We start with an antibody Fv modelled against a bacterial acylphosphatase, its heavy chain (HC) lying across the target's strands and loops and its light chain (LC) reaching toward a helix.

The target is: MSSPKSHTSLLLRISGRVQGVGFRYTMRTIANQTGITGWVRNLPDGAVEALIQGDDAALAAMKAWCREGPAFARVDQVQETLRTGEAAHESFAIRG

The starting design is: VH: QVQLLESGAELARPGASVKLSCKASGYSFADYAMQWVRQRPGQGLEWIGAIFPGDGETRYSQKFKGKATLTADTSSSTASMQLSSLASEDSAVYYCARELEVLDYWGQGTSVTVSS VL: DIQMTQSPSSLSASLGGKVTITCKANQDTLGLVAWYQHKPGKGPRLLIYYANYLQSGISSRFSGSGSGRDYSFSISNLEPEDAATYYCLQTHHYRLTFGGGTKLEIK

The two are predicted to dock like this:
Amino acid sequence: MSSPKSHTSLLLRISGRVQGVGFRYTMRTIANQTGITGWVRNLPDGAVEALIQGDDAALAAMKAWCREGPAFARVDQVQETLRTGEAAHESFAIRG
Amino acid sequence: QVQLLESGAELARPGASVKLSCKASGYSFADYAMQWVRQRPGQGLEWIGAIFPGDGETRYSQKFKGKATLTADTSSSTASMQLSSLASEDSAVYYCARELEVLDYWGQGTSVTVSS
Amino acid sequence: DIQMTQSPSSLSASLGGKVTITCKANQDTLGLVAWYQHKPGKGPRLLIYYANYLQSGISSRFSGSGSGRDYSFSISNLEPEDAATYYCLQTHHYRLTFGGGTKLEIK
Repeated sequence: MSSPKSHTSLLLRISGRVQGVGFRYTMRTIANQTGITGWVRNLPDGAVEALIQGDDAALAAMKAWCREGPAFARVDQVQETLRTGEAAHESFAIRG
Repeated sequence: QVQLLESGAELARPGASVKLSCKASGYSFADYAMQWVRQRPGQGLEWIGAIFPGDGETRYSQKFKGKATLTADTSSSTASMQLSSLASEDSAVYYCARELEVLDYWGQGTSVTVSS
Repeated sequence: DIQMTQSPSSLSASLGGKVTITCKANQDTLGLVAWYQHKPGKGPRLLIYYANYLQSGISSRFSGSGSGRDYSFSISNLEPEDAATYYCLQTHHYRLTFGGGTKLEIK
């Protein structure tokens, strides 16, 4: 498998009470169920940052979920940035 | 290291209130939820509720709404639970637990005995 | 609320043996299931989280598996200190729910 199909790469910055509430692990579960690849990490300022790659329908579903978050989260904002030239990822990883 | 130290055993009469405390150390208290769980004699573990010390938000099991009141004091890194209108069924061991993705560190438990 | 049905409620096993405990949820928990050991006079101890991740400092004799609604927890090479009550916990929904517990006795 040289490169999985990847149509679009989005960088998300998710702010609010989003760390320590299962955000990263739940995001990975959803990514694996929907075929999204990329990564997610905690930022030092309390936000969660994620790169998500997939088809438009999968990315839309992930973005919609991110605005709600897991049950104990309070999501204040989801900023998204289109990334071009991003290398294809083969899985969805938690990076910190 | 992460430690949660709970207050000492309580003996109370029916109708009274008690306040249990849980002092945290070894981590940033304001940044993680504190959960409360109880175990009645001969029973399993029951979730009571959670508090997010940084913003004071609370969540309660429906069963414990009106029974338990959760507070947190970030200056002393202490979470507290007040149990009101005590009855014999409130006799139990009460635990605090830190939430980091899952309840990873627990206090030693506080025994509450309600007797006439 | 998510109900966690844990089986068996008790069991007895020999030193060096292996036991398996199960939890079934009444709805999908997305693998957000943890397993705890609880001994009288102490707080519960986290063993396994996210269905199959071993907590730091916990022996690899403990293991977990499962997905969806069906989860299993196993202890191999049983030792005397494994005598305890074991609980599953779902963390998918904020109203946390524990299984009913399994009391393990070692002979």

Numbering runs sequentially along each chain, and residues without an HC or LC label are the target's. Every structure is computed, and every effect comes from comparing predicted interfaces, with nothing measured.

In CDR-H2, HC D55 and HC E57 form salt bridges with R17, and HC D55 also reaches R74. HC A50, HC F52, HC R59 and LC Y94 gather around F72, while HC E101 and LC Y50 rest against Y25.

We begin with HC E101G and LC L30Y. The CDR-H3 glutamate lies against G22 and Y25, and the CDR-L1 leucine grazes T29 and Q33. Once both are introduced, the Fv is predicted to bind more weakly. It cannot be placed reliably, so we can read no new contacts and blame neither mutation alone.

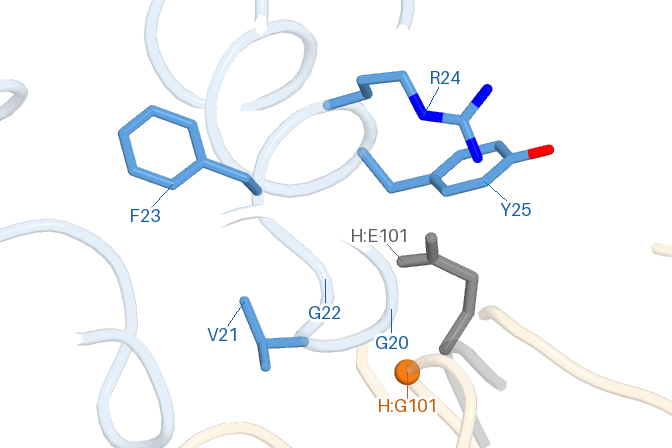
HC E101G is overlaid on the earlier pose near G20 through Y25, with the old side chain gray, the new one orange and target residues blue. Dashes in these pictures mark polar contacts in a single prediction; the text counts only contacts that most of the models share.

Next is LC Q55H, at a CDR-L2 glutamine with no steady target contact. On this prediction, the mutation would make binding stronger. The histidine makes no steady contact either, so the contacts don't explain the gain. This mutant becomes the current lead.

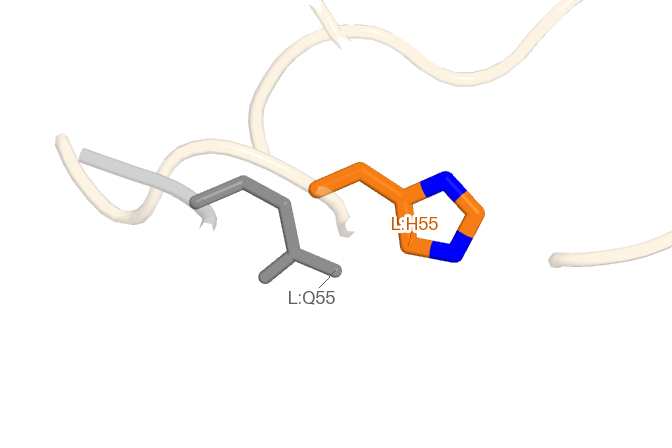
LC Q55H is shown with no target residue close enough to draw.

Now take LC D28H with LC Y94V. The aspartate brushes Q33, and the CDR-L3 tyrosine covers A71 and F72. Following these mutations, the modelled complex is far less stable, and no dependable pose emerges. Valine may be too short to cover F72, but the histidine could also be responsible.

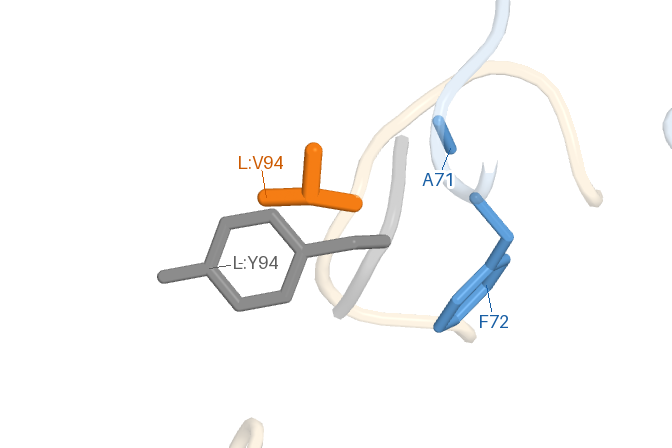
LC Y94V is overlaid on the earlier pose beside A71 and F72.

HC E57D shortens an acid paired with R17, and its partner, LC T91V, replaces a threonine that just reaches A71. Once these are in, the Fv becomes a much weaker binder in the model. Its placement is uncertain, leaving us unable to separate the shorter acid from the lost hydroxyl.

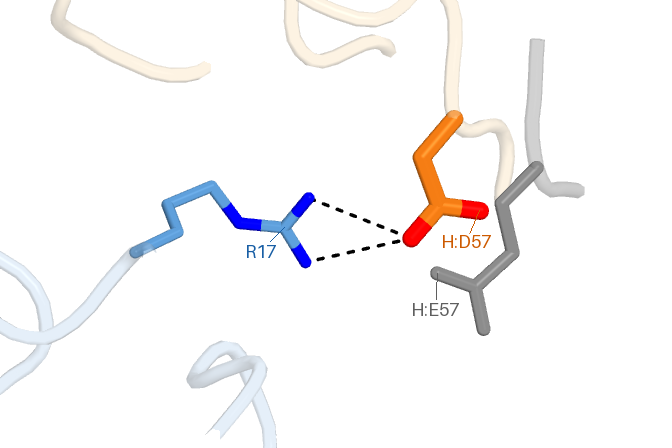
HC E57D is shown beside R17.

HC D55Y replaces the aspartate that bridges R17 and R74. On this prediction, it would make binding far weaker. There is no trustworthy pose to inspect, but a bulky, neutral ring cannot form salt bridges, so these two arginines probably need an acid opposite them.

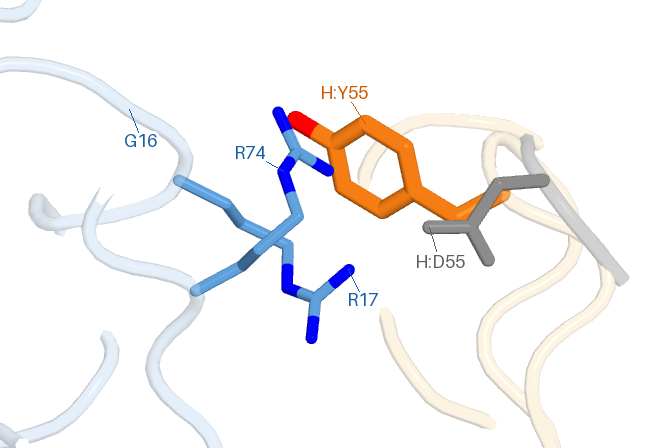
HC D55Y is overlaid on the earlier pose near G16, R17 and R74.

We then combine HC E57L, at the glutamate facing R17, with LC Y94V, at the tyrosine over A71 and F72. Following this pair, the complex is predicted to be much less stable, again without a settled pose. Losing a charge and shrinking a hydrophobic contact could each contribute.

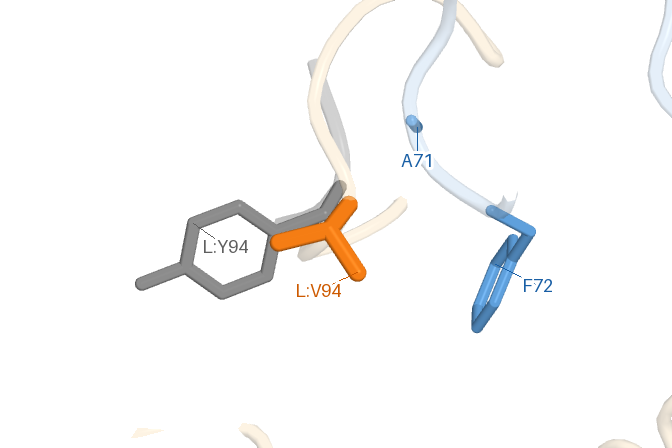
LC Y94V is shown beside A71 and F72.

LC H93K and LC Y94L are neighbours in CDR-L3, where the histidine skims A71 and the tyrosine meets both A71 and F72. Once they are introduced, the Fv is expected to bind more tightly. Lysine still only skims A71, leucine keeps both contacts, and framework residue HC W47 now reaches F72. Leucine may let that ring settle better between the chains, though we cannot divide the credit. Both mutations join the current lead.

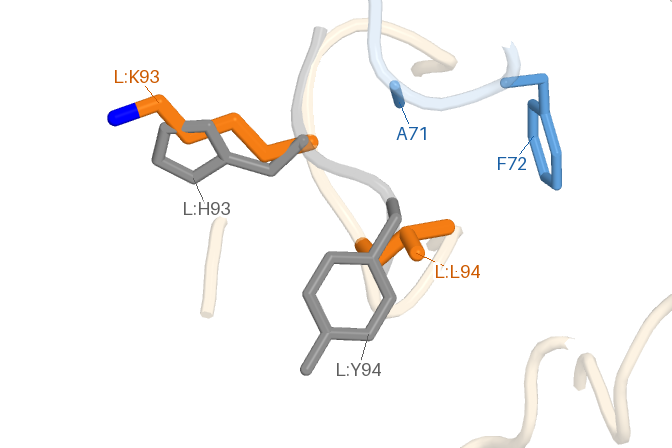
LC Y94L and LC H93K are shown with A71 and F72.

Consider HC F52Y with LC L30Y. In the current lead, the phenylalanine lies against R17 and F72, and the leucine against T29 and I30. On this prediction, the pair would weaken binding. Both tyrosines keep those contacts. HC Y52 adds a hydrogen bond to the F72 backbone, while LC Y30 reaches Q33 and bonds to T29 through its own backbone. The added contacts don't explain the loss, and the lead stands.

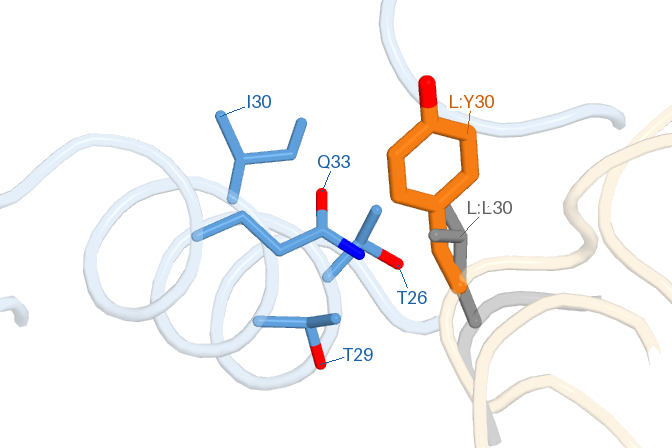
LC L30Y is shown with T26, T29, I30 and Q33.

Now come HC R59S and LC L32Q. The arginine sits near the like-charged R17, but hydrogen-bonds to the A71 and A73 backbone and leans on F72. The leucine touches Y25. Following these mutations, the computed complex is far less stable. Serine loses steady contact, glutamine meets T26 instead, and the pose shifts, parting LC D28 from Q33 and LC L30 from T29. Any relief of charge repulsion seems outweighed by the lost anchors.

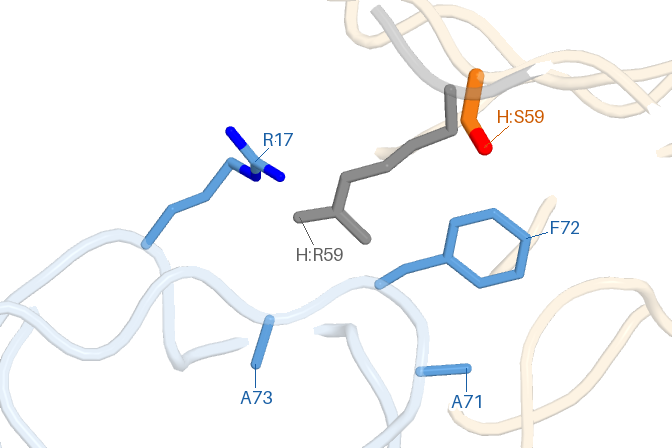
HC R59S is shown with R17, A71, F72 and A73.

We return to HC E57D, by itself, at the glutamate paired with R17. Once it is introduced, the Fv is predicted to be a tighter binder. Aspartate keeps the salt bridge, perhaps with less flexibility to give up. This casts suspicion on LC T91V in the earlier pair, although the background has since changed. We carry this mutant forward as the current lead.

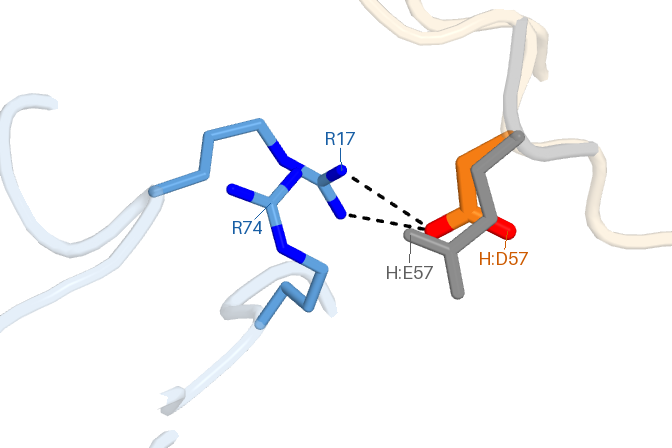
HC E57D is shown with R17 and R74.

HC F52Y now comes with LC Y53R. The phenylalanine touches R17, and the CDR-L2 tyrosine rests on Y25 and hydrogen-bonds to R28. On this prediction, the two would make binding weaker. HC Y52 adds contact with F72, but LC R53 gives up both of the tyrosine's interactions, and LC G31 loses its backbone bond to Y25. Placing a positive charge beside R28 is a plausible cost, though it is not isolated here.

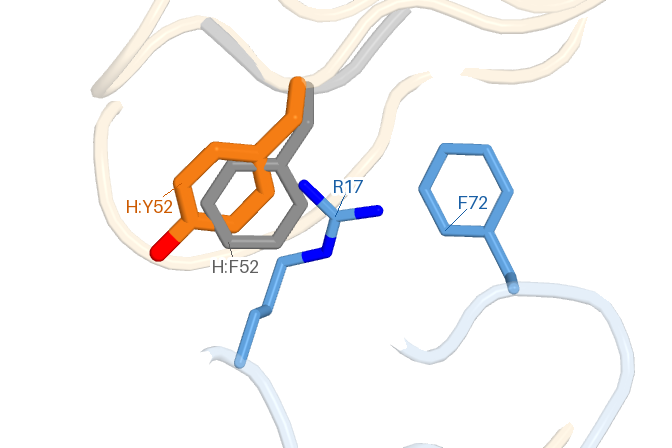
HC F52Y is shown with R17 and F72.

Next we try HC E101G alone. In the current lead, the glutamate nestles against G20, bonds to it backbone to backbone, and hydrogen-bonds to the G22 backbone. Following this mutation, the modelled complex is much less stable. Glycine only brushes V21 and G22. HC L100 picks up G20, but LC D28 and LC L30 lose their bonds to the helix. The glutamate probably steadies the whole pose.

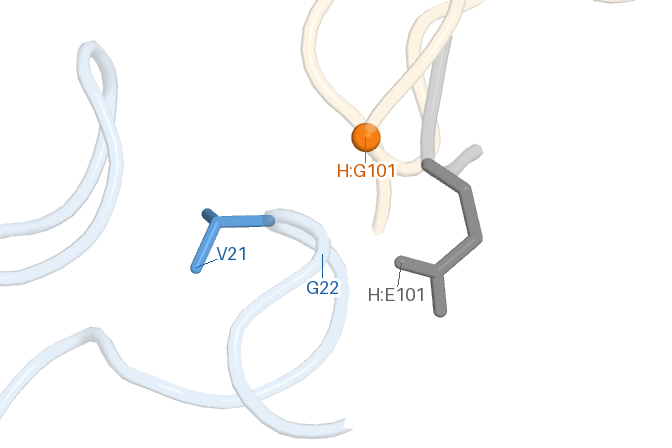
HC E101G is shown near V21 and G22, with the old binder overlaid on the new pose.

LC L30Y also gets a test alone, replacing a leucine that touches T29 and I30 and bonds to T29 through its backbone. Once it is introduced, the Fv becomes a far weaker binder in the model. Tyrosine keeps all that and adds Q33, yet LC G31 loses its bond to Y25 and HC R59 comes off F72. The larger ring may nudge the Fv out of position, which would fit both earlier mutants carrying it.

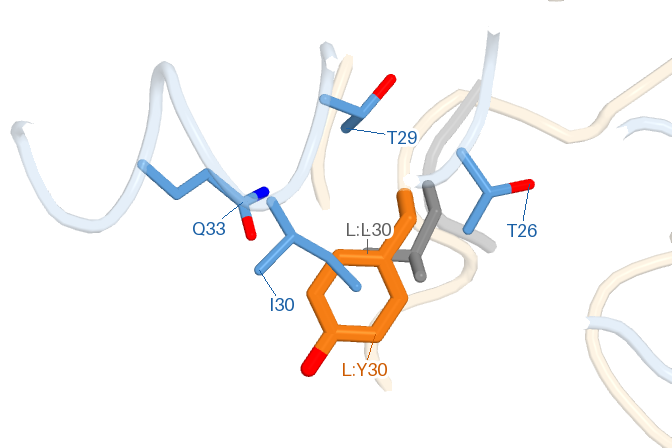
LC L30Y is shown with T26, T29, I30 and Q33.

Now pair HC E101G with LC Y53R, replacing the glutamate at G20 and G22 and the tyrosine at Y25 and R28. On this prediction, binding would be far weaker. Glycine makes only glancing contact, and arginine faces the like-charged R28. HC A50 gains F72, but LC G31 and LC L32 let go of Y25. Since the glycine alone is so costly, the arginine's share is unclear.

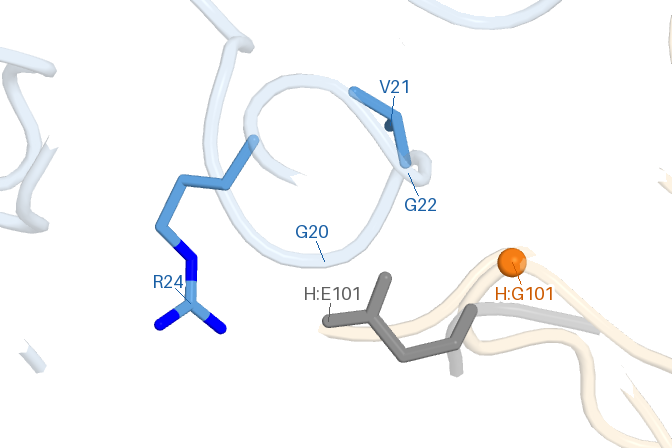
HC E101G is shown with G20, V21, G22 and R24.

HC E101L puts a hydrophobic side chain in place of the glutamate bonded to G20 and G22. Following this mutation, the complex is predicted to be much less stable. Leucine turns to V21 and F72 and makes neither hydrogen bond, while LC L30 loses its bond to T29 and LC Y53 leaves Y25. Taken with the glycine, this suggests that the loop needs a hydrogen-bonding partner, and bulk is no substitute.

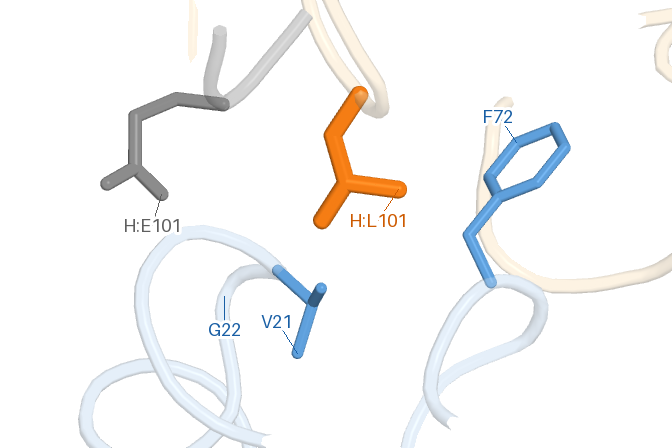
HC E101L is shown near V21, G22 and F72, with the old binder overlaid on the new pose.

The best design overall carries LC Q55H, LC H93K, LC Y94L and HC E57D. It has a confidently modelled interface and is predicted to bind far better than the start.

Its sequence is: VH: QVQLLESGAELARPGASVKLSCKASGYSFADYAMQWVRQRPGQGLEWIGAIFPGDGDTRYSQKFKGKATLTADTSSSTASMQLSSLASEDSAVYYCARELEVLDYWGQGTSVTVSS VL: DIQMTQSPSSLSASLGGKVTITCKANQDTLGLVAWYQHKPGKGPRLLIYYANYLHSGISSRFSGSGSGRDYSFSISNLEPEDAATYYCLQTHKLRLTFGGGTKLEIK

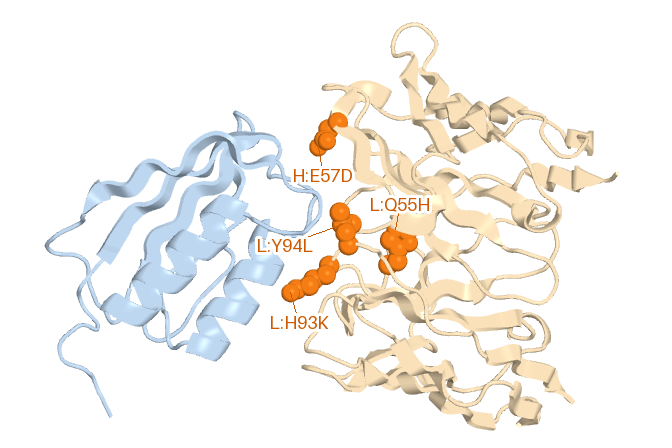
The final complex is shown with the target pale blue, the binder pale orange and the side chains that differ from the start as orange spheres.

So what does this target want? The predictions favor acids facing R17 and R74, with aspartate at both HC 55 and HC 57. They favor glutamate at HC 101, hydrogen-bonded to the loop at G20 and G22. F72 is enclosed by LC L94, LC L96, HC W47, HC Q35, HC E99 and HC R59, whose long side chain also bonds to the neighbouring backbone. Along the helix, they favor leucine at LC 30 against T29 and I30, with LC L32, LC Y50 and LC Y53 around Y25.

The clearest things to avoid are tyrosine at HC 55 or LC 30, and glycine or leucine at HC 101. Valine at LC 94 or LC 91, arginine at LC 53, tyrosine at HC 52 and serine at HC 59 are also suspect, though each appears only alongside another mutation. Throughout, an added contact is worth judging by what the rest of the interface gives up to make room for it.